Engineer: A loop lysine, held between two antibody glutamates, marks this site on an acyl carrier protein from Cytophagales.

The target sequence is: MIVTNKAIEKEVIRIISRTKEIKPTRLQAEARLSQDFGFDTLDLVDIILELEKNFGITIPDEVPINTVGDFIDYVASNTMRAAC

The starting antibody Fv is: VH: EVKLHQSGAELVNPGASVKISCKAPGYIFTTSAIEWVKQRPGHGLEWIGEIQPKKGQTNYNEKFKDKATFTADTSSNTAYMQLSSLTSDDSAVYYCAKIFEMYWGQGTTVTVSS VL: DIELTQSPSSMYASLGERVTITCKASQDIDDYLNWFQQKPGKSPKTLIYHADSLADGVPSRFSGSGSGQDYSLIISSLEFEDMGIYYCLQNYSEFSTFGGGTKLELK

Co-folded model of the target and the binder:
């Protein structure tokens, strides 16, 4: 595990936690956004907007986001390119 | 302006049970966990546990898992904590709180006589 | 469980003095630390959330700092109404814990 990937994971979890008022240890990568937290489309939009703002990236509508891990994986994959 | 309203003081016998209520407006009640806190005279604050009102999921401090039981009633926007098998160590002020929203109830004093 | 160790357990301070209260966590809690003030006979009141964010309506003489395992509550110039007991709490774990408290008394 590289420090950069770990730091991105922590920050994604922090953003979700603060946006939706969830203690971060509940935000396991396999946790399902709809089934485990009851998030609807507006909840997901709230999270997406905060992630885009904080990481300077774009998360397109067609990206499949079903778990906390899906957010982490997408942000990690796209943050190194946004720095360029 | 108190957003969480708790039931009144209780004087109870050892071995009995007590049920404390915590009521909030609906738009506050379902948004996050309701957390329960104990404070004995001359002691600090102890976290008892929490309930997620929407799904009824509970987490208990191990120290209190055999003492406290949480329930929530979304139709009345009221959470409950039942304390069982009361002893003098259970005499305390009990608070409900929504810690992320920074709301605290006014406290409920439980006094276990004898 | 994550233990929070507050220091000092009690202290005396003079009006206008700078007061620092510390809270040390047994593991990294990533700034999920809150500070509360409790006056005799009253419910706790949130002063600081997310380690360093001032709650609405709290005087600016209060501030929070720290990261990882080490956090501080600072009162830049003590006022009479600041007497009471101060607690830290971690929201990192689904099993939250409080520090032991710090009683602040006028010298």

Analyst: That lysine is K23. Binder residues carry HC or LC for heavy or light chain, unprefixed residues are the target's, and numbering is sequential along each chain. Every structure and outcome here is a model's prediction, untested by experiment.

Engineer: The starting design is our reference. HC Q57 grazes R26. Is HC Q57->L an upgrade?

Analyst: No, more of a predicted sidegrade, so the reference stays. The leucine only brushes D36 and F37, suggesting a peripheral position.

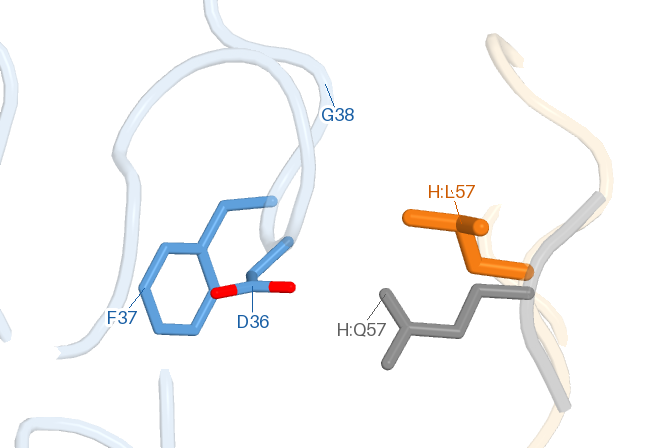
HC Q57->L is overlaid near target D36, F37 and G38, with the old side chain gray, the new orange and the target blue. Dashes in these pictures mark polar contacts in a single prediction; the discussion ignores those that don't recur across predictions.

Engineer: HC K55 skims Q35 through G38, HC Q57 grazes R26, and LC N91 brushes K23 and P24. Summarise the binding consequence of HC K55->R + HC Q57->N + LC N91->G.

Analyst: Reduced predicted binding. The arginine hydrogen-bonds to the Q35 backbone, but HC F100 loses its packing against K23. No single substitution can be blamed.

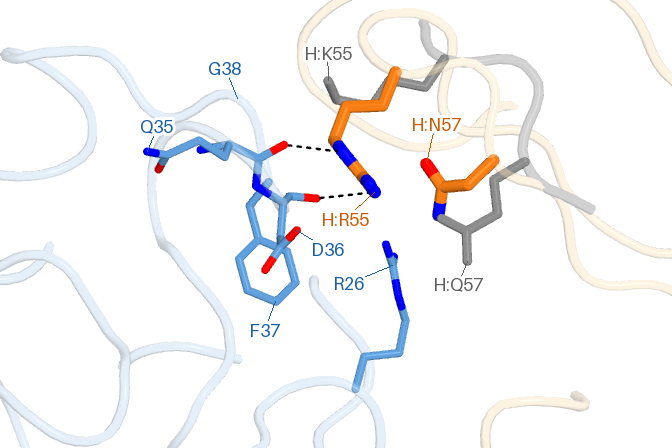
HC K55->R + HC Q57->N appear with target R26 and Q35 through G38.

Engineer: Does HC F29->L + LC S53->K + LC N91->G gain or lose affinity? Only LC N91 touches the target, lightly.

Analyst: It likely loses affinity. Despite new contacts elsewhere, some with I22, S17 and R18 disappear. Both glycine candidates fare worse, perhaps through a looser CDR-L3, though neither isolates that substitution.

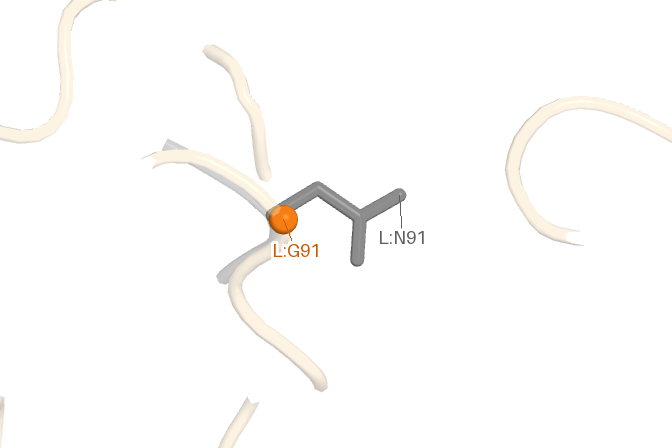
LC N91->G is shown in close-up.

Engineer: HC E101, in CDR-H3, lies against the like-charged E21. Is HC E101->Y an upgrade?

Analyst: No, a predicted downgrade. The tyrosine finds no steady contact, and LC Y32 loses its hydrogen bond to S17. Removing the repulsion apparently does not compensate.

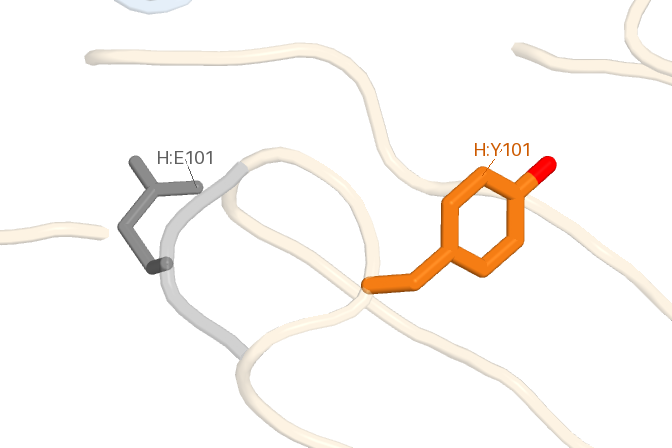
HC E101->Y is shown with the old binder laid onto the new pose.

Engineer: HC E50, in CDR-H2, forms a salt bridge with K23. What does HC E50->F do to binding?

Analyst: Modelled binding falls. The ring rests against K23 but cannot balance its charge, which probably explains the loss.

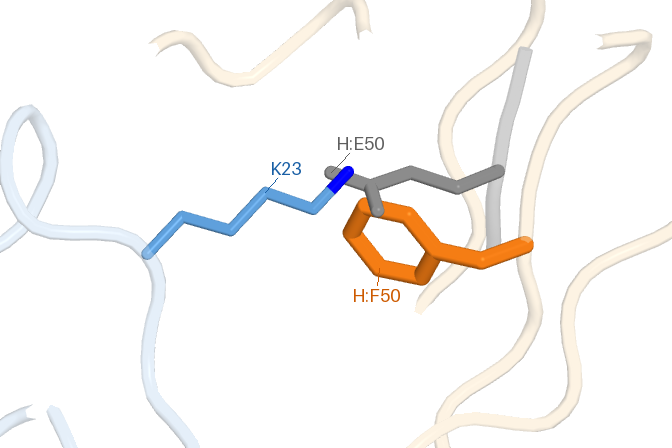
HC E50->F appears with target K23.

Engineer: HC E35 pairs with K23, LC D30 with K10 and R14, and LC Y32 contacts S17 and P24. Assess HC E35->Q + LC D30->Q + LC Y32->P.

Analyst: A large affinity loss is expected. HC Q35 has no steady contact, LC Q30 merely leans on K10 and R14, and the proline keeps only P24. Lost salt bridges and the missing aromatic ring may all contribute.

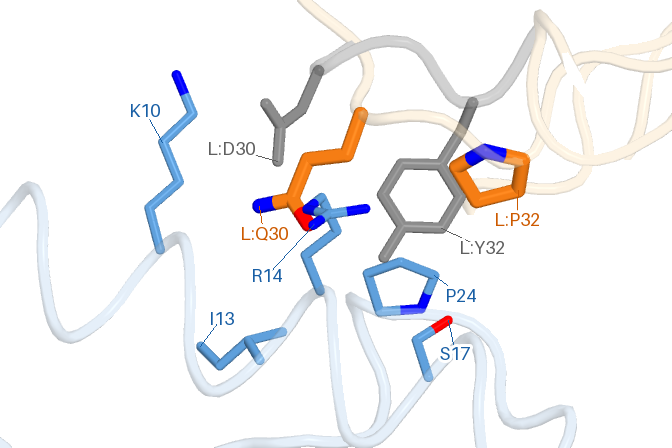
LC D30->Q + LC Y32->P appear with target K10, I13, R14, S17 and P24.

Engineer: Is LC D30->N alone an upgrade, where CDR-L1 meets K10 and R14?

Analyst: No, a computed downgrade. Asparagine forms neither salt bridge and just grazes K10. Since its size is similar, the charge seems to be what matters.

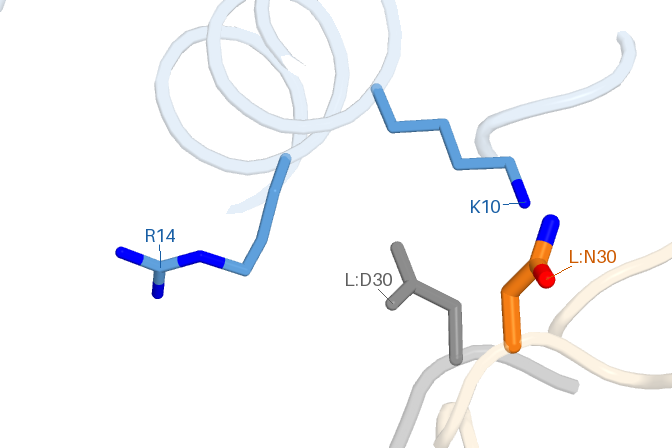
LC D30->N appears with target K10 and R14.

Engineer: HC F100, in CDR-H3, lies across E21, I22 and K23. Summarise the effect of HC F100->L.

Analyst: Reduced binding is predicted. Leucine touches E21 and makes a backbone hydrogen bond there, but no longer covers I22 or K23, and HC E35 loses its salt bridge. The broader ring may keep this target loop seated.

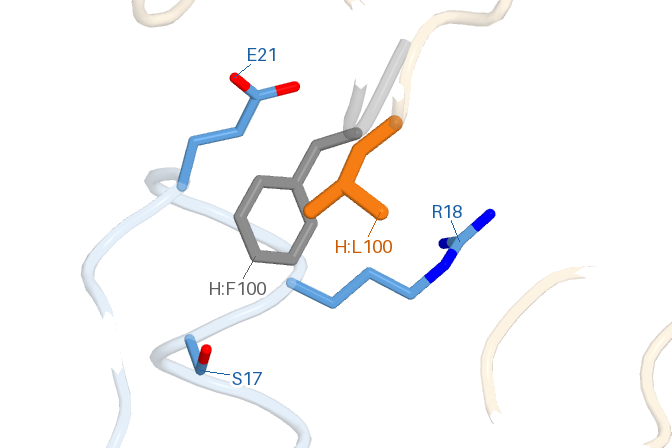
HC F100->L is overlaid near target S17, R18 and E21.

Engineer: Assess HC F100->L + LC Y92->R + LC S93->Y. Besides that phenylalanine, it replaces a tyrosine against P24 and T25 and a serine skimming K23 and T25.

Analyst: Likely to lose affinity. The leucine behaves as before, and the arginine keeps P24 but gives up the packing and backbone hydrogen bond with T25. The leucine is unfavorable alone, so the light chain's share is unclear.

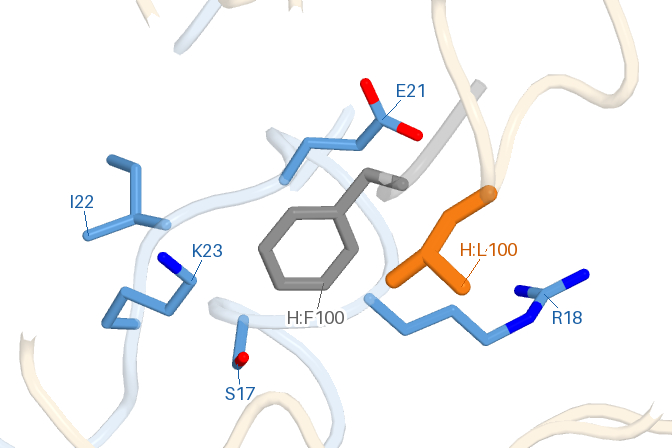
HC F100->L appears with target S17, R18, E21, I22 and K23.

Engineer: HC Q57 grazes R26, LC N91 brushes K23 and P24, and LC E94 has a backbone hydrogen bond with T25. Is HC Q57->L + LC N91->Y + LC E94->D an upgrade?

Analyst: Yes, a predicted upgrade, and all three enter the reference. The aspartate adds a hydrogen bond to T25 and settles against R26, while the other two touch only lightly. Elsewhere, HC S32 bonds to E21 and LC Y32 releases S17. The shorter acid may fit better, but its contribution is not isolated.

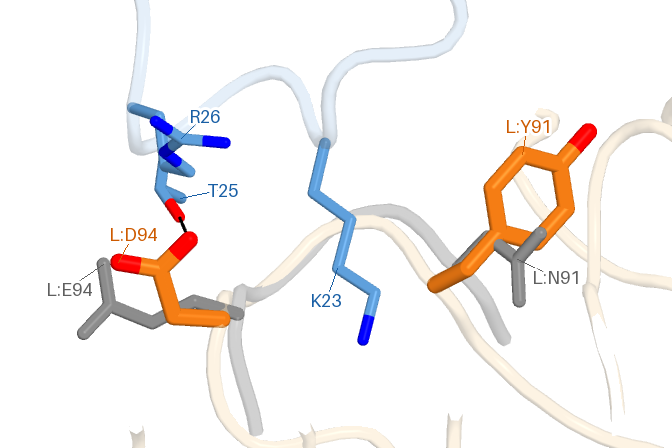
LC E94->D + LC N91->Y appear with target K23, T25 and R26.

Engineer: HC S32 now bonds to E21, HC L57 skims D36, and LC D28 has no steady contact. What follows from HC S32->H + HC L57->I + LC D28->N?

Analyst: Predicted binding is about unaltered, and the reference stands. Histidine preserves the E21 contacts and isoleucine grazes F37, so the exchanges look roughly equivalent.

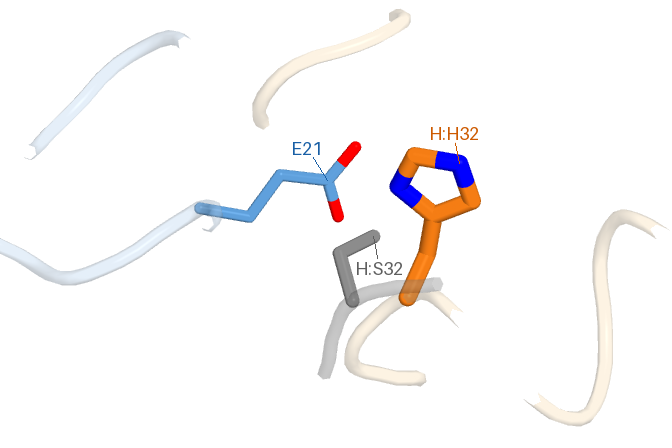
HC S32->H is overlaid near target E21.

Engineer: Assess HC A33->W + HC I99->D + LC D94->E. The alanine has no steady contact, the isoleucine brushes K23, and LC D94 engages T25 and R26.

Analyst: Affinity is expected to drop. Tryptophan reaches R26, but the glutamate keeps only the backbone bond with T25, and HC D99 sits near the acidic E21. Lost contacts or repulsion could be responsible.

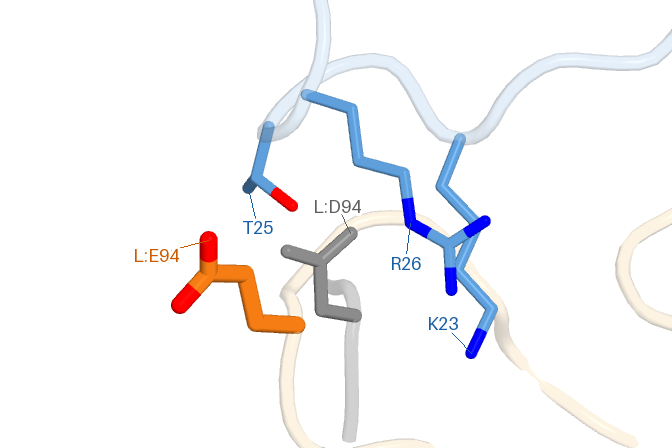
LC D94->E appears with target K23, T25 and R26.

Engineer: LC D31 pairs with R14 in the starting design but has no steady partner in the reference. Is LC D31->N an upgrade?

Analyst: No, a modelled sidegrade, and it is not kept. Asparagine is equally unengaged, so this charge seems dispensable here.

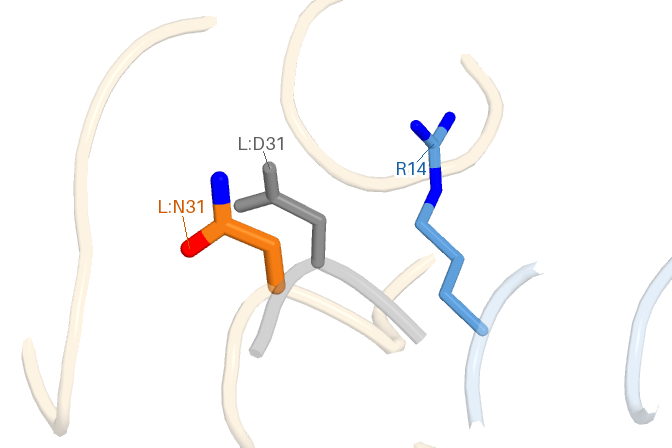
LC D31->N appears with target R14.

Engineer: LC Y32, in CDR-L1, rests on P24. Summarise the consequence of LC Y32->R.

Analyst: Greatly reduced predicted binding. No reliable bound arrangement emerges, so there are no contacts to read. Plausibly, arginine sacrifices the ring's fit against proline and brings positive charge toward R14 and R18.

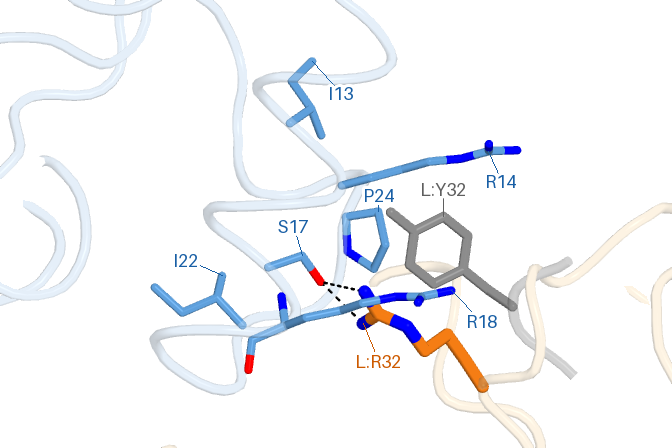
LC Y32->R appears with target residues including R14, S17, R18 and P24.

Engineer: Assess LC Y32->R + LC Y92->I + LC D94->E. Together, the existing residues cover P24, T25 and R26.

Analyst: A large affinity loss is predicted. Again, the binder cannot be placed with confidence. The arginine alone does comparable damage, so the other substitutions cannot be judged.

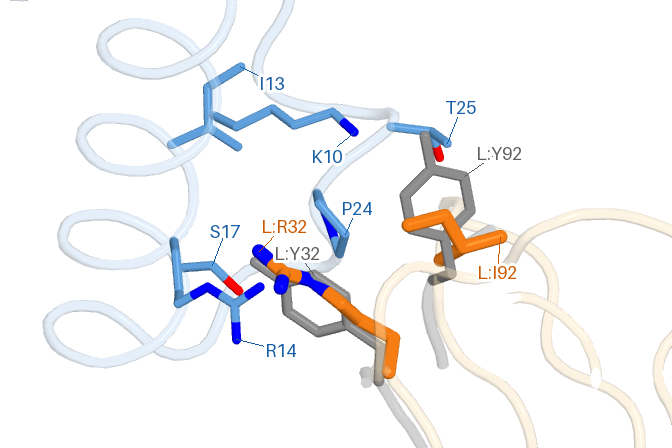
LC Y32->R + LC Y92->I are laid onto the earlier pose near target residues including R14, S17, P24 and T25.

Engineer: LC A55, in CDR-L2, makes no steady target contact. Is LC A55->M an upgrade?

Analyst: Yes, a computed upgrade, and it joins the reference. Methionine has no steady contact either, so direct interaction does not explain it. Elsewhere, HC K98 pairs with E21, HC I99 meets K23, LC Y32 regains its S17 bond, and HC E101 eases off E21. It may act by shifting neighboring loops.

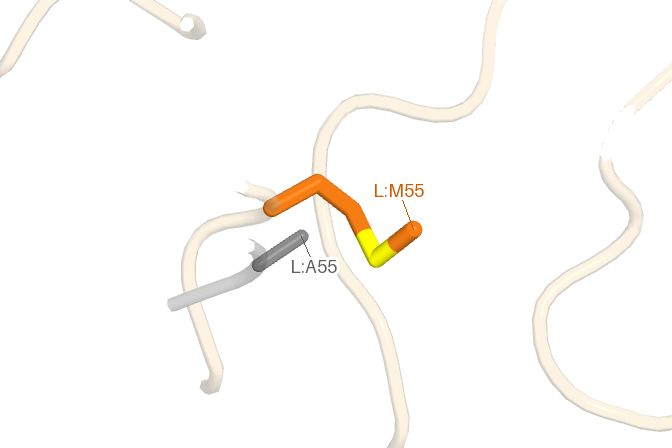
LC A55->M is shown in close-up.

Engineer: HC I99, in CDR-H3, now nestles against E21 and K23. What does HC I99->R do to binding?

Analyst: Predicted binding falls sharply. Arginine touches E21 and bonds to its backbone, but forms no salt bridge and loses the K23 packing. A charged side chain may sit poorly between these oppositely charged neighbors.

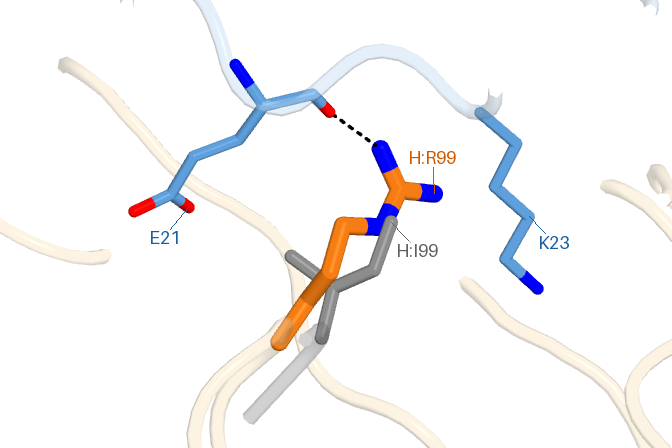
HC I99->R appears with target E21 and K23.

Engineer: Which design comes out best overall?

Analyst: The one carrying HC Q57->L + LC A55->M + LC N91->Y + LC E94->D. It is predicted to be far better than the start, with a confidently modelled interface.

Its sequence is: VH: EVKLHQSGAELVNPGASVKISCKAPGYIFTTSAIEWVKQRPGHGLEWIGEIQPKKGLTNYNEKFKDKATFTADTSSNTAYMQLSSLTSDDSAVYYCAKIFEMYWGQGTTVTVSS VL: DIELTQSPSSMYASLGERVTITCKASQDIDDYLNWFQQKPGKSPKTLIYHADSLMDGVPSRFSGSGSGQDYSLIISSLEFEDMGIYYCLQYYSDFSTFGGGTKLELK

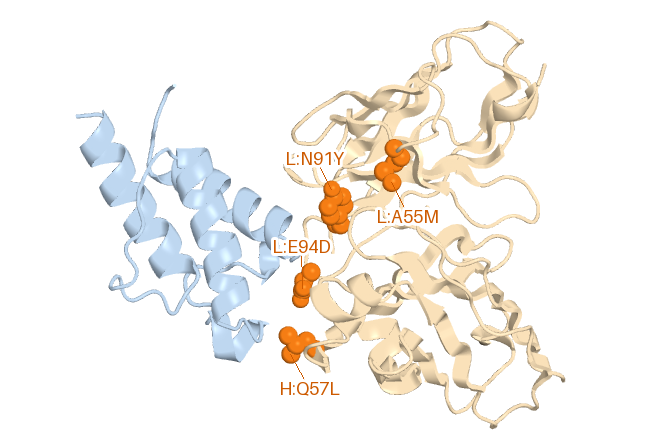
The final complex shows the target in pale blue, the binder in pale orange and the substituted side chains as orange spheres.

Engineer: What does this target want from a binder?

Analyst: The predictions favor acids facing its basic residues: HC E35 and HC E50 at K23, LC D30 at K10 and R14, and LC D94 at R26. LC S96 also hydrogen-bonds to K23, while HC K98 and HC K55 answer the acidic E21 and D43.

They also favor aromatic rings along the stretch from S17 to T25, supplied by HC F100, LC Y32 and LC Y92, with hydrophobic HC I99 against E21 and K23. LC M55 appears to help indirectly.

They disfavor removing the charge at HC E50 or LC D30, shrinking HC F100 to leucine, and especially placing arginine at LC Y32 or HC I99. Even HC E101, despite its like-charged neighbor, is preferred to a tyrosine that makes no steady contact.